Reshaping an antibody Fv against a gliding motility-associated protein

The target is a gliding motility-associated C-terminal domain-containing protein from Cyclobacteriaceae, possibly just one domain of it: MIVRVTDRDGNTLDKFFEISRFRQDINEIEVFNTFTPDGDGMNDTWGVPEIRFYRGARVQVFERSGERVFYTEDPDVRWDGTYQGKELPVGTYYWVLELRETGETRRGMLNLIRK

The starting antibody Fv: VH: QVQLVQSGAEVKKPGSSVKVSCKASGGSLGDHRYSWVRQAPGQGLEWMGWIMPIIGLINYAQKFQGRVIITADESSNTAYMELNSLKSEDTAVYYCAKSLGYDDNNPYKPLGGGMDIWGQGTMVTVSS VL: DIVLTQTPLSLPVSLGDQASISCRSSQSLLGYFGYNYLHWYLQKPGQSPKLLIYKASNRASGVPDRFSGSGSGTDFTLKISRVEAEDLGVYFCSQDVNPDSITFGAGTKLELK

A model of the two together, with the target as the first chain:
Amino acid sequence: MIVRVTDRDGNTLDKFFEISRFRQDINEIEVFNTFTPDGDGMNDTWGVPEIRFYRGARVQVFERSGERVFYTEDPDVRWDGTYQGKELPVGTYYWVLELRETGETRRGMLNLIRK
Amino acid sequence: QVQLVQSGAEVKKPGSSVKVSCKASGGSLGDHRYSWVRQAPGQGLEWMGWIMPIIGLINYAQKFQGRVIITADESSNTAYMELNSLKSEDTAVYYCAKSLGYDDNNPYKPLGGGMDIWGQGTMVTVSS
Amino acid sequence: DIVLTQTPLSLPVSLGDQASISCRSSQSLLGYFGYNYLHWYLQKPGQSPKLLIYKASNRASGVPDRFSGSGSGTDFTLKISRVEAEDLGVYFCSQDVNPDSITFGAGTKLELK
Repeated sequence: MIVRVTDRDGNTLDKFFEISRFRQDINEIEVFNTFTPDGDGMNDTWGVPEIRFYRGARVQVFERSGERVFYTEDPDVRWDGTYQGKELPVGTYYWVLELRETGETRRGMLNLIRK
Repeated sequence: QVQLVQSGAEVKKPGSSVKVSCKASGGSLGDHRYSWVRQAPGQGLEWMGWIMPIIGLINYAQKFQGRVIITADESSNTAYMELNSLKSEDTAVYYCAKSLGYDDNNPYKPLGGGMDIWGQGTMVTVSS
Repeated sequence: DIVLTQTPLSLPVSLGDQASISCRSSQSLLGYFGYNYLHWYLQKPGQSPKLLIYKASNRASGVPDRFSGSGSGTDFTLKISRVEAEDLGVYFCSQDVNPDSITFGAGTKLELK
């Protein structure tokens, strides 16, 4: 938002106000529950790009034994279904989305599918 | 440092149930696995099951399937283990134990598997 | 279930001795991620178990460097280079290569001669 201030001599000064407050319920973030990292150019990666609108958001993915296989705080980082250079098996994984400043958390399942 | 504080000793009759609590103090339950392990007098260790509250995942040892219920209450930072249809051979010390956590400063270091923090144990005696 | 066999079941030592405890698994403990899911615990009388070694060879926080773990697949060893009085107790190996079936060895009692 730009506010223009004019003094009594007619000089103007533009002040830029950055409105950085984003009011989004964490429950409104769309999180896809399936991806297909099989190299066909469609749904080959998974991520939660909407975390860019939240301060202190992080995304984690766990496999069924509780090992963490993906972690990011960066909205532009996506998971390709690998861990330490290895392709992970087809199956169910578990995502966690957390706002570290409030402790608000969402969780869900993530299906990894390959042809 | 997180500590696990368990509920006090209990004496139970055969056929009854027991529910043991395990409160994480000095922190939240976090992203850890919490196991229940028992030890009969003079015997070794026996795993009963675990819960990972952050993902809502529970696994039970096959021996206890149908008799044990493991839950967690994240708002109170407390895990629970309920064992039903008690028999005299269920007389044991019951431990809760936390698996190694993930380091936020090194988020890719795989730390899972080992149980690094144990509660003090809860003696459950089943006798008529 | 995966059976863990510890040998010996009783290990009498003098203080300052080297001690070696074996844990053999009925199945490979090498998991999908390339780790051996074998852990070592010490239980002193009247106390809860304490983690010594995780994933075969990693010392837990606060564990002295006289403790070392080695092995892969089905054969694992815990060594204590110089036994001290505080090391006496029962040592257990444990595995969780499959998350729905965690098992323990029967234990090895380290005791004075």

The site combines a face of strands with neighboring loops. The strands present target Phe62, Tyr94 and Val96 among the polar Arg58, Gln60, Glu98 and Arg107, while the loops span Glu63 to Arg68 and Tyr83 to Pro89. Broadly, the heavy chain covers the strands, the light chain meets the second loop, and both reach the first.

Residues are numbered sequentially along each chain, not by an antibody scheme. Every structure and change in binding described here is computed, not measured. Each round alters the working design, the best so far, and is compared with it.

Round 1. Light-chain Y37W is expected to give a much weaker binder. Tyr37, in CDR-L1, hydrogen bonds to target Glu67, but with tryptophan the complex can no longer be modelled reliably. The larger ring may not fit here, though there is no trustworthy structure to check. The starting design stays.

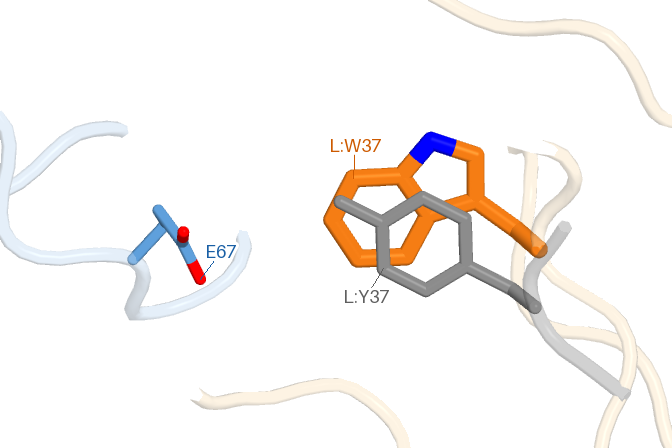
Light-chain Y37W beside target Glu67, with the old side chain gray, the new one orange and target residues blue. Dashes in these pictures mark polar contacts in a single prediction; the description keeps to bonds found in a majority of the models.

Round 2. Light-chain Y32W leaves predicted binding about the same. This CDR-L1 tyrosine lies against target Leu88 and Pro89 and hydrogen bonds to the backbone of Glu87. Tryptophan loses that bond, keeps the main-chain bond to target Lys86, and spreads over Lys86 through Pro89. Broader packing may offset the missing hydroxyl. The swap is not kept.

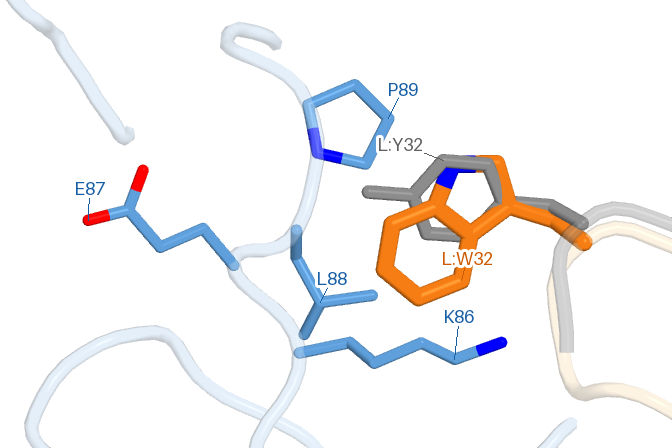
Light-chain Y32W with target Lys86, Glu87, Leu88 and Pro89.

Round 3. Heavy-chain D31Y is computed to be favorable. Asp31, in CDR-H1, only grazes target Gln60, Phe62 and Arg68. Tyrosine reaches farther, packing against Gln60 and Phe62 and hydrogen bonding to Gln60 and Glu98. A ring with a polar tip seems well matched to a patch where an aromatic residue sits beside polar ones. Tyr31 enters the working design.

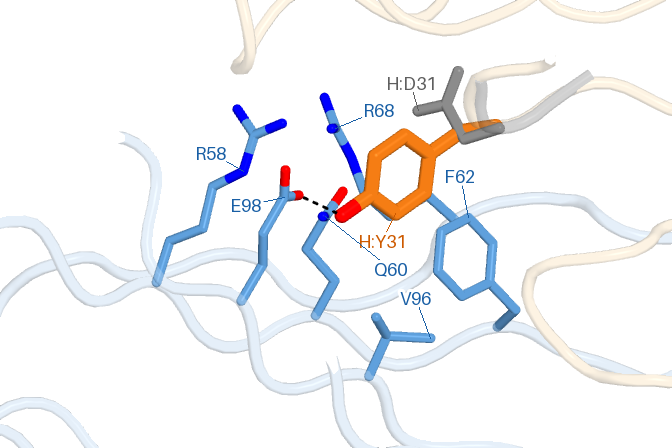
Heavy-chain D31Y with target residues including Gln60, Phe62, Arg68 and Glu98.

Round 4. With heavy-chain Y102F, predicted binding is weaker. In CDR-H3, either ring rests on target Phe62 and Arg68, but only tyrosine hydrogen bonds to the Arg68 backbone. Since the side chains differ by just a hydroxyl, that bond is the likely reason. Tyr102 stays.

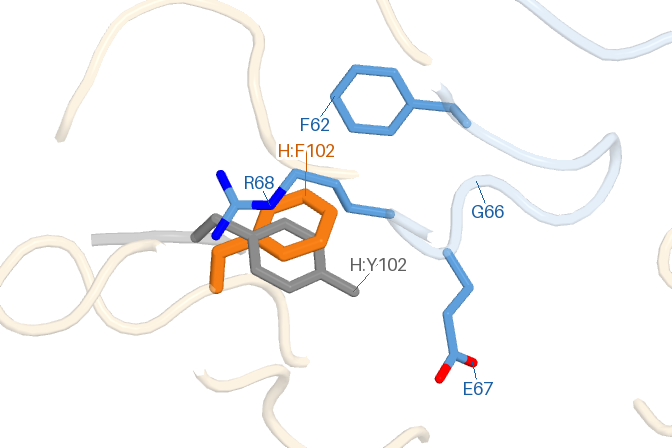
Heavy-chain Y102F with target Phe62, Gly66, Glu67 and Arg68.

Round 5. Heavy-chain W50Y is strongly disfavored by the calculation. Both residues at this CDR-H2 position merely brush target Arg64 and Ser65, so direct contacts explain little. Elsewhere, packing is lost between heavy-chain Leu57 and target Tyr94, heavy-chain Tyr102 and target Phe62, and heavy-chain Pro107 and target Tyr71, although light-chain Asp100 gains a salt bridge to target Arg64. Trp50 may support the surrounding loops, and it is retained.

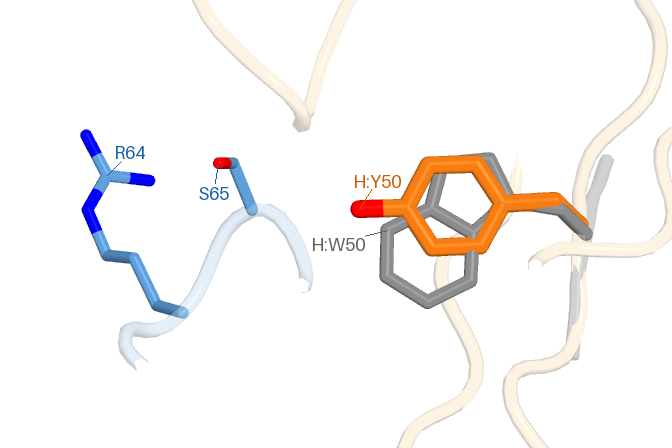
Heavy-chain W50Y near target Arg64 and Ser65.

Round 6. Heavy-chain Y31V is expected to make a weaker binder. Valine still touches target Phe62, but loses the packing on Gln60 and the hydrogen bonds to Gln60 and Glu98. A short hydrophobic side chain apparently serves only part of this patch. The working design keeps Tyr31.

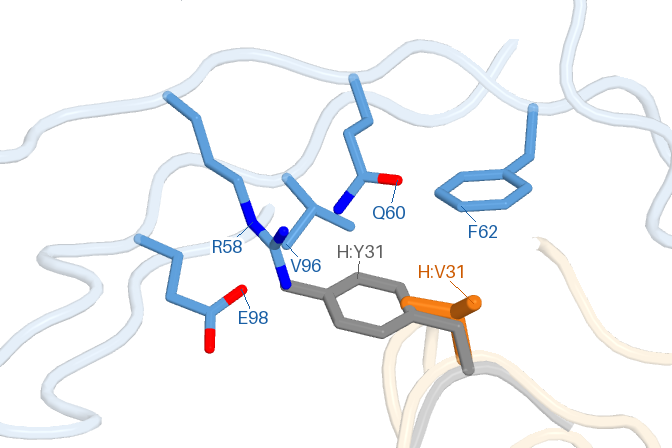
Heavy-chain Y31V with target residues including Gln60, Phe62 and Glu98.

Round 7. Heavy-chain I54L and Y108R together are computed to be unfavorable. In CDR-H2, leucine preserves the main-chain bond to target Arg107 but loses isoleucine's packing on Val96. In CDR-H3, arginine gives up tyrosine's contact with target Tyr71 and sits loosely near Arg68, a like charge. Heavy-chain Met52 also slips off target Phe62. Either swap could be responsible, and neither is kept.

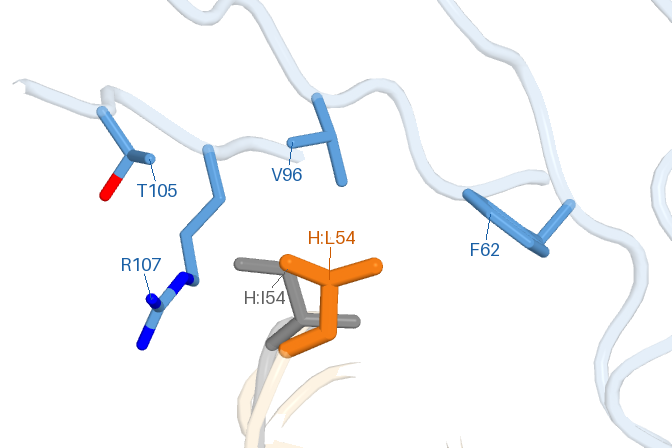
Heavy-chain I54L with target Phe62, Val96, Thr105 and Arg107.

Round 8. Light-chain Y37S with N58D is expected to yield a much stronger binder. By now Tyr37 has no stable contact with the target, and serine has none either; the same holds for both residues at position 58, in CDR-L2. The effect appears indirect: light-chain Tyr35 and the backbone of heavy-chain Gly112 gain hydrogen bonds to target Glu67, while heavy-chain Pro107 leaves target Tyr71. A smaller residue at 37 may let the loops settle around Glu67, which would fit round 1, but the pair does not show which swap matters. Both are carried forward.

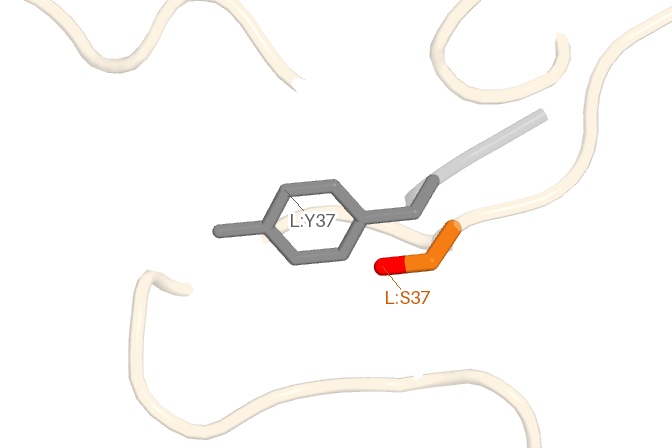
Light-chain Y37S, with no target residue close enough to be drawn.

Round 9. Predicted binding is weaker with heavy-chain Y102W and P110N, both in CDR-H3. Tryptophan still packs on target Phe62 and Arg68 but loses tyrosine's hydrogen bonds to Glu67 and the Arg68 backbone. Asn110 does more than the proline it replaces, bonding to target Tyr83 and the Arg68 backbone. However, heavy-chain Asp104 loses its salt bridge to target Arg58, and heavy-chain Leu111 its main-chain bond to Glu67. The result agrees with a role for the Tyr102 hydroxyl without isolating it. Both swaps are dropped.

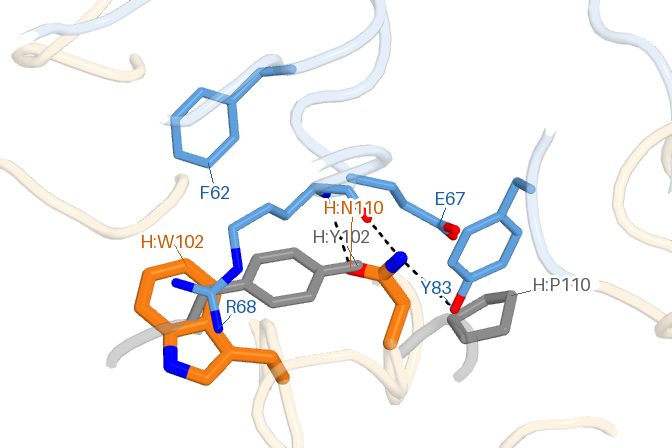
Heavy-chain Y102W and P110N with target Phe62, Glu67, Arg68 and Tyr83, the old binder laid onto the new pose.

Round 10. The calculation strongly disfavors heavy-chain P53V with L111D. Pro53, in CDR-H2, bonds through its backbone to target Arg107, and Leu111, in CDR-H3, does likewise to Glu67. Both bonds vanish, as do those from heavy-chain Tyr102 and Gly112 to Glu67. Replacing proline may reshape its loop, and aspartate may be repelled by Glu67. Side chains can thus matter even where the backbone makes the contact. The working design is unchanged.

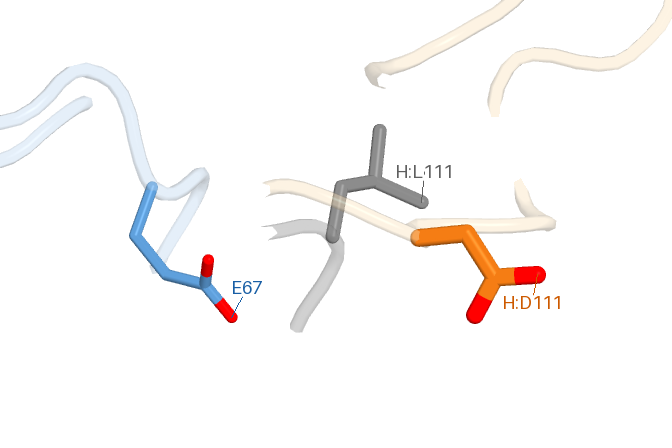
Heavy-chain L111D near target Glu67.

Round 11. Heavy-chain R33H plus D104W makes predicted binding much weaker. Arg33, in CDR-H1, hydrogen bonds to the backbone of target Ser65, whereas the shorter histidine only skims Gly66. In CDR-H3, Trp104 trades aspartate's salt bridge with target Arg58 for a main-chain bond to it and packing on Glu98. Heavy-chain Leu111 also loses its bond to target Glu67. New packing, here and elsewhere, does not seem to repay the lost polar links, and neither swap is adopted.

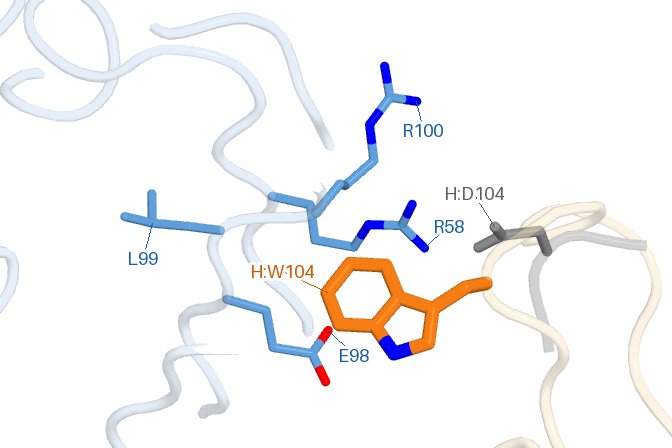
Heavy-chain D104W with target Arg58, Glu98, Leu99 and Arg100.

Round 12. Heavy-chain P110N with light-chain Y32F is computed to be roughly neutral. Asn110 gains a hydrogen bond to target Tyr83, but heavy-chain Tyr108 loses its main-chain bond to the same residue. Phe32 keeps the packing on target Leu88 and Pro89, and adds packing and a main-chain bond at Lys86. Gains and losses may cancel, and the pair is set aside.

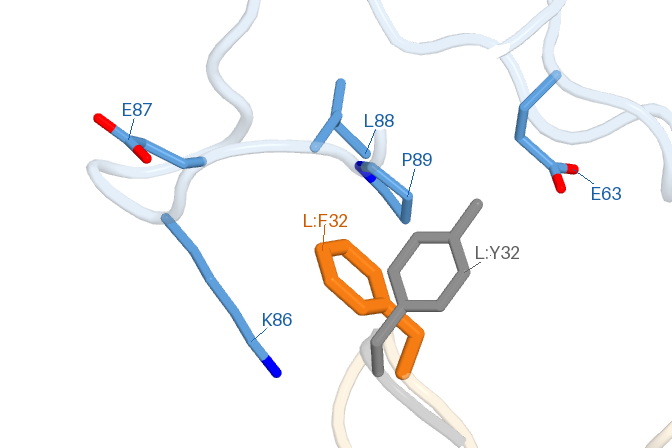
Light-chain Y32F with target Glu63, Lys86, Glu87, Leu88 and Pro89.

Round 13. Heavy-chain Y31V with light-chain D58N is expected to produce a much weaker binder. Valine again loses target Gln60 and Glu98, while position 58 stays clear of the target in either form. Heavy-chain Met52 and Ile54 lose their packing on target Phe62 and Val96, and heavy-chain Tyr102 its bond to Glu67. The drop exceeds that for Y31V alone in round 6, hinting that Asp58 helps indirectly, though the working design has changed since then. Tyr31 and Asp58 remain.

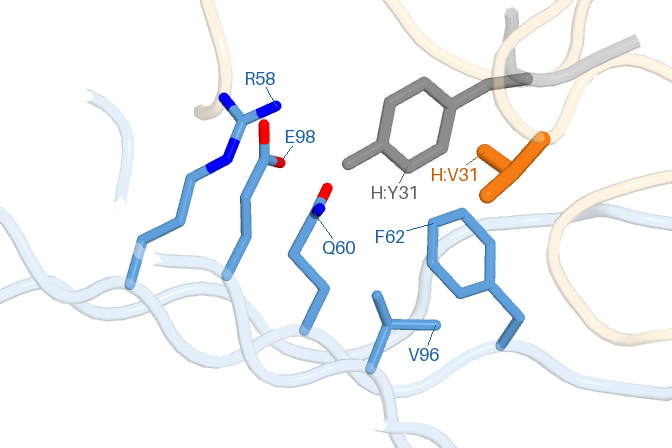
Heavy-chain Y31V with target Arg58, Gln60, Phe62, Val96 and Glu98.

Round 14. The pairing of heavy-chain M52S and Y108F is disfavored by the calculation. Met52, in CDR-H2, lies on target Phe62 and Gly66, which serine does not reach. Phe108 lacks the main-chain bond that Tyr108 makes to target Tyr83. Heavy-chain Tyr31 also loses its hold on target Gln60 and Phe62, although heavy-chain Ile54 moves onto Phe62. Thinner hydrophobic cover there is a plausible cause, but the swaps cannot be separated. Neither is kept.

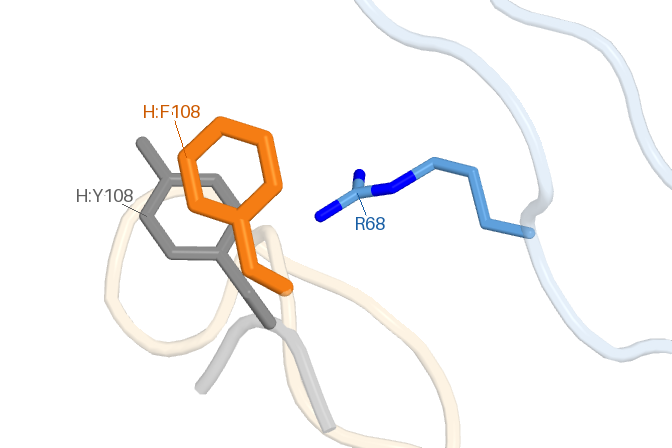
Heavy-chain Y108F near target Arg68.

Round 15. Predicted binding is stronger with heavy-chain Y108N and light-chain Y32F. Asn108 gives up the main-chain bond to target Tyr83 and only lightly touches its surroundings. Phe32 packs along target Lys86, Glu87 and Leu88 instead of Leu88 and Pro89, and bonds through its backbone to Lys86. That fit may help, but Y32F was also part of the neutral pair in round 12, and the contacts do not clearly explain the gain. Both swaps join the working design.

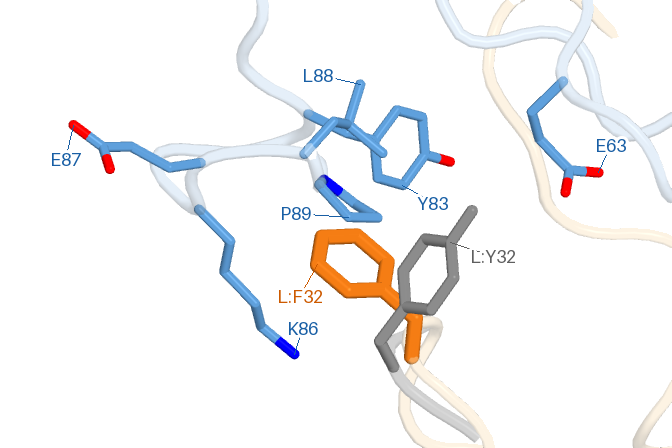
Light-chain Y32F with target residues including Lys86, Glu87, Leu88 and Pro89.

Round 16. Heavy-chain Y31F is computed to be unfavorable. Phenylalanine preserves the packing on target Gln60 and Phe62 but cannot hydrogen bond to Gln60 or Glu98. Together with the aspartate and valine results, this suggests that the position needs a hydroxyl held out at the end of a ring. Tyr31 stays.

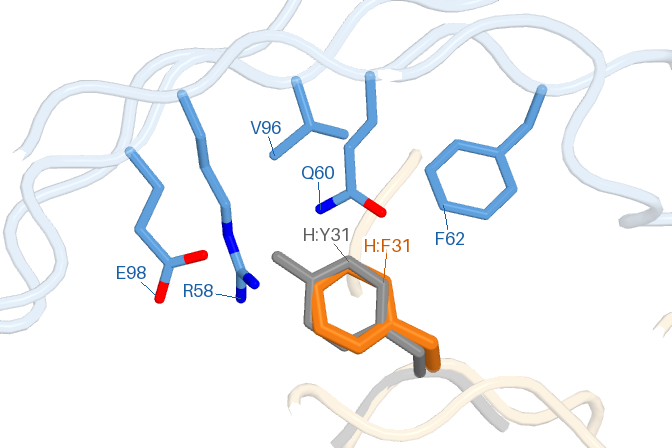
Heavy-chain Y31F with target residues including Gln60, Phe62 and Glu98.

The best design overall comes from round 15 and carries heavy-chain D31Y and Y108N with light-chain Y32F, Y37S and N58D. Its interface is modelled with confidence, and it is expected to be a much stronger binder than the start.

Final sequence: VH: QVQLVQSGAEVKKPGSSVKVSCKASGGSLGYHRYSWVRQAPGQGLEWMGWIMPIIGLINYAQKFQGRVIITADESSNTAYMELNSLKSEDTAVYYCAKSLGYDDNNPNKPLGGGMDIWGQGTMVTVSS VL: DIVLTQTPLSLPVSLGDQASISCRSSQSLLGFFGYNSLHWYLQKPGQSPKLLIYKASDRASGVPDRFSGSGSGTDFTLKISRVEAEDLGVYFCSQDVNPDSITFGAGTKLELK

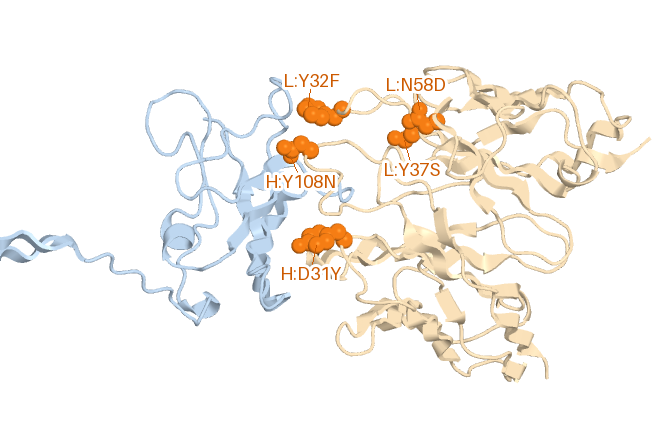
The whole final complex, with the target pale blue, the binder pale orange and side chains that differ from the start as orange spheres.

What does this target want? The predictions favor hydrophobic cover around target Phe62, Tyr94 and Val96, supplied by heavy-chain Met52, Ile54, Ile55 and Leu57. Beside it, they favor tyrosines at heavy-chain 31 and 102, whose rings pack on Phe62 while they hydrogen bond to polar neighbors. At the edges, the favored models pair heavy-chain Asp104 and Glu74 with target Arg58 and Arg107, and heavy-chain Arg33 with the Ser65 backbone.

On the loops, the predictions favor surrounding target Glu67 with hydrogen bonds, from light-chain Tyr35, heavy-chain Tyr102 and the backbone of heavy-chain Leu111 and Gly112. Light-chain Ser37 and Asp58 are favored as a pair, despite making no steady contact. Aromatic rings at light-chain 32 and 33 cover the target loops, and position 32 appears to tolerate different rings.

The calculations argue against removing the hydroxyl at heavy-chain 31 or 102, enlarging light-chain 37, or trading heavy-chain Trp50 for tyrosine. Less certainly, because the swaps came in pairs, they disfavor shrinking heavy-chain Met52, replacing heavy-chain Pro53, Arg33 or Asp104, and putting an acid near target Glu67. A new contact alone is no guide: the salt bridge from light-chain Asp100 to target Arg64 appears repeatedly in designs predicted to bind more weakly.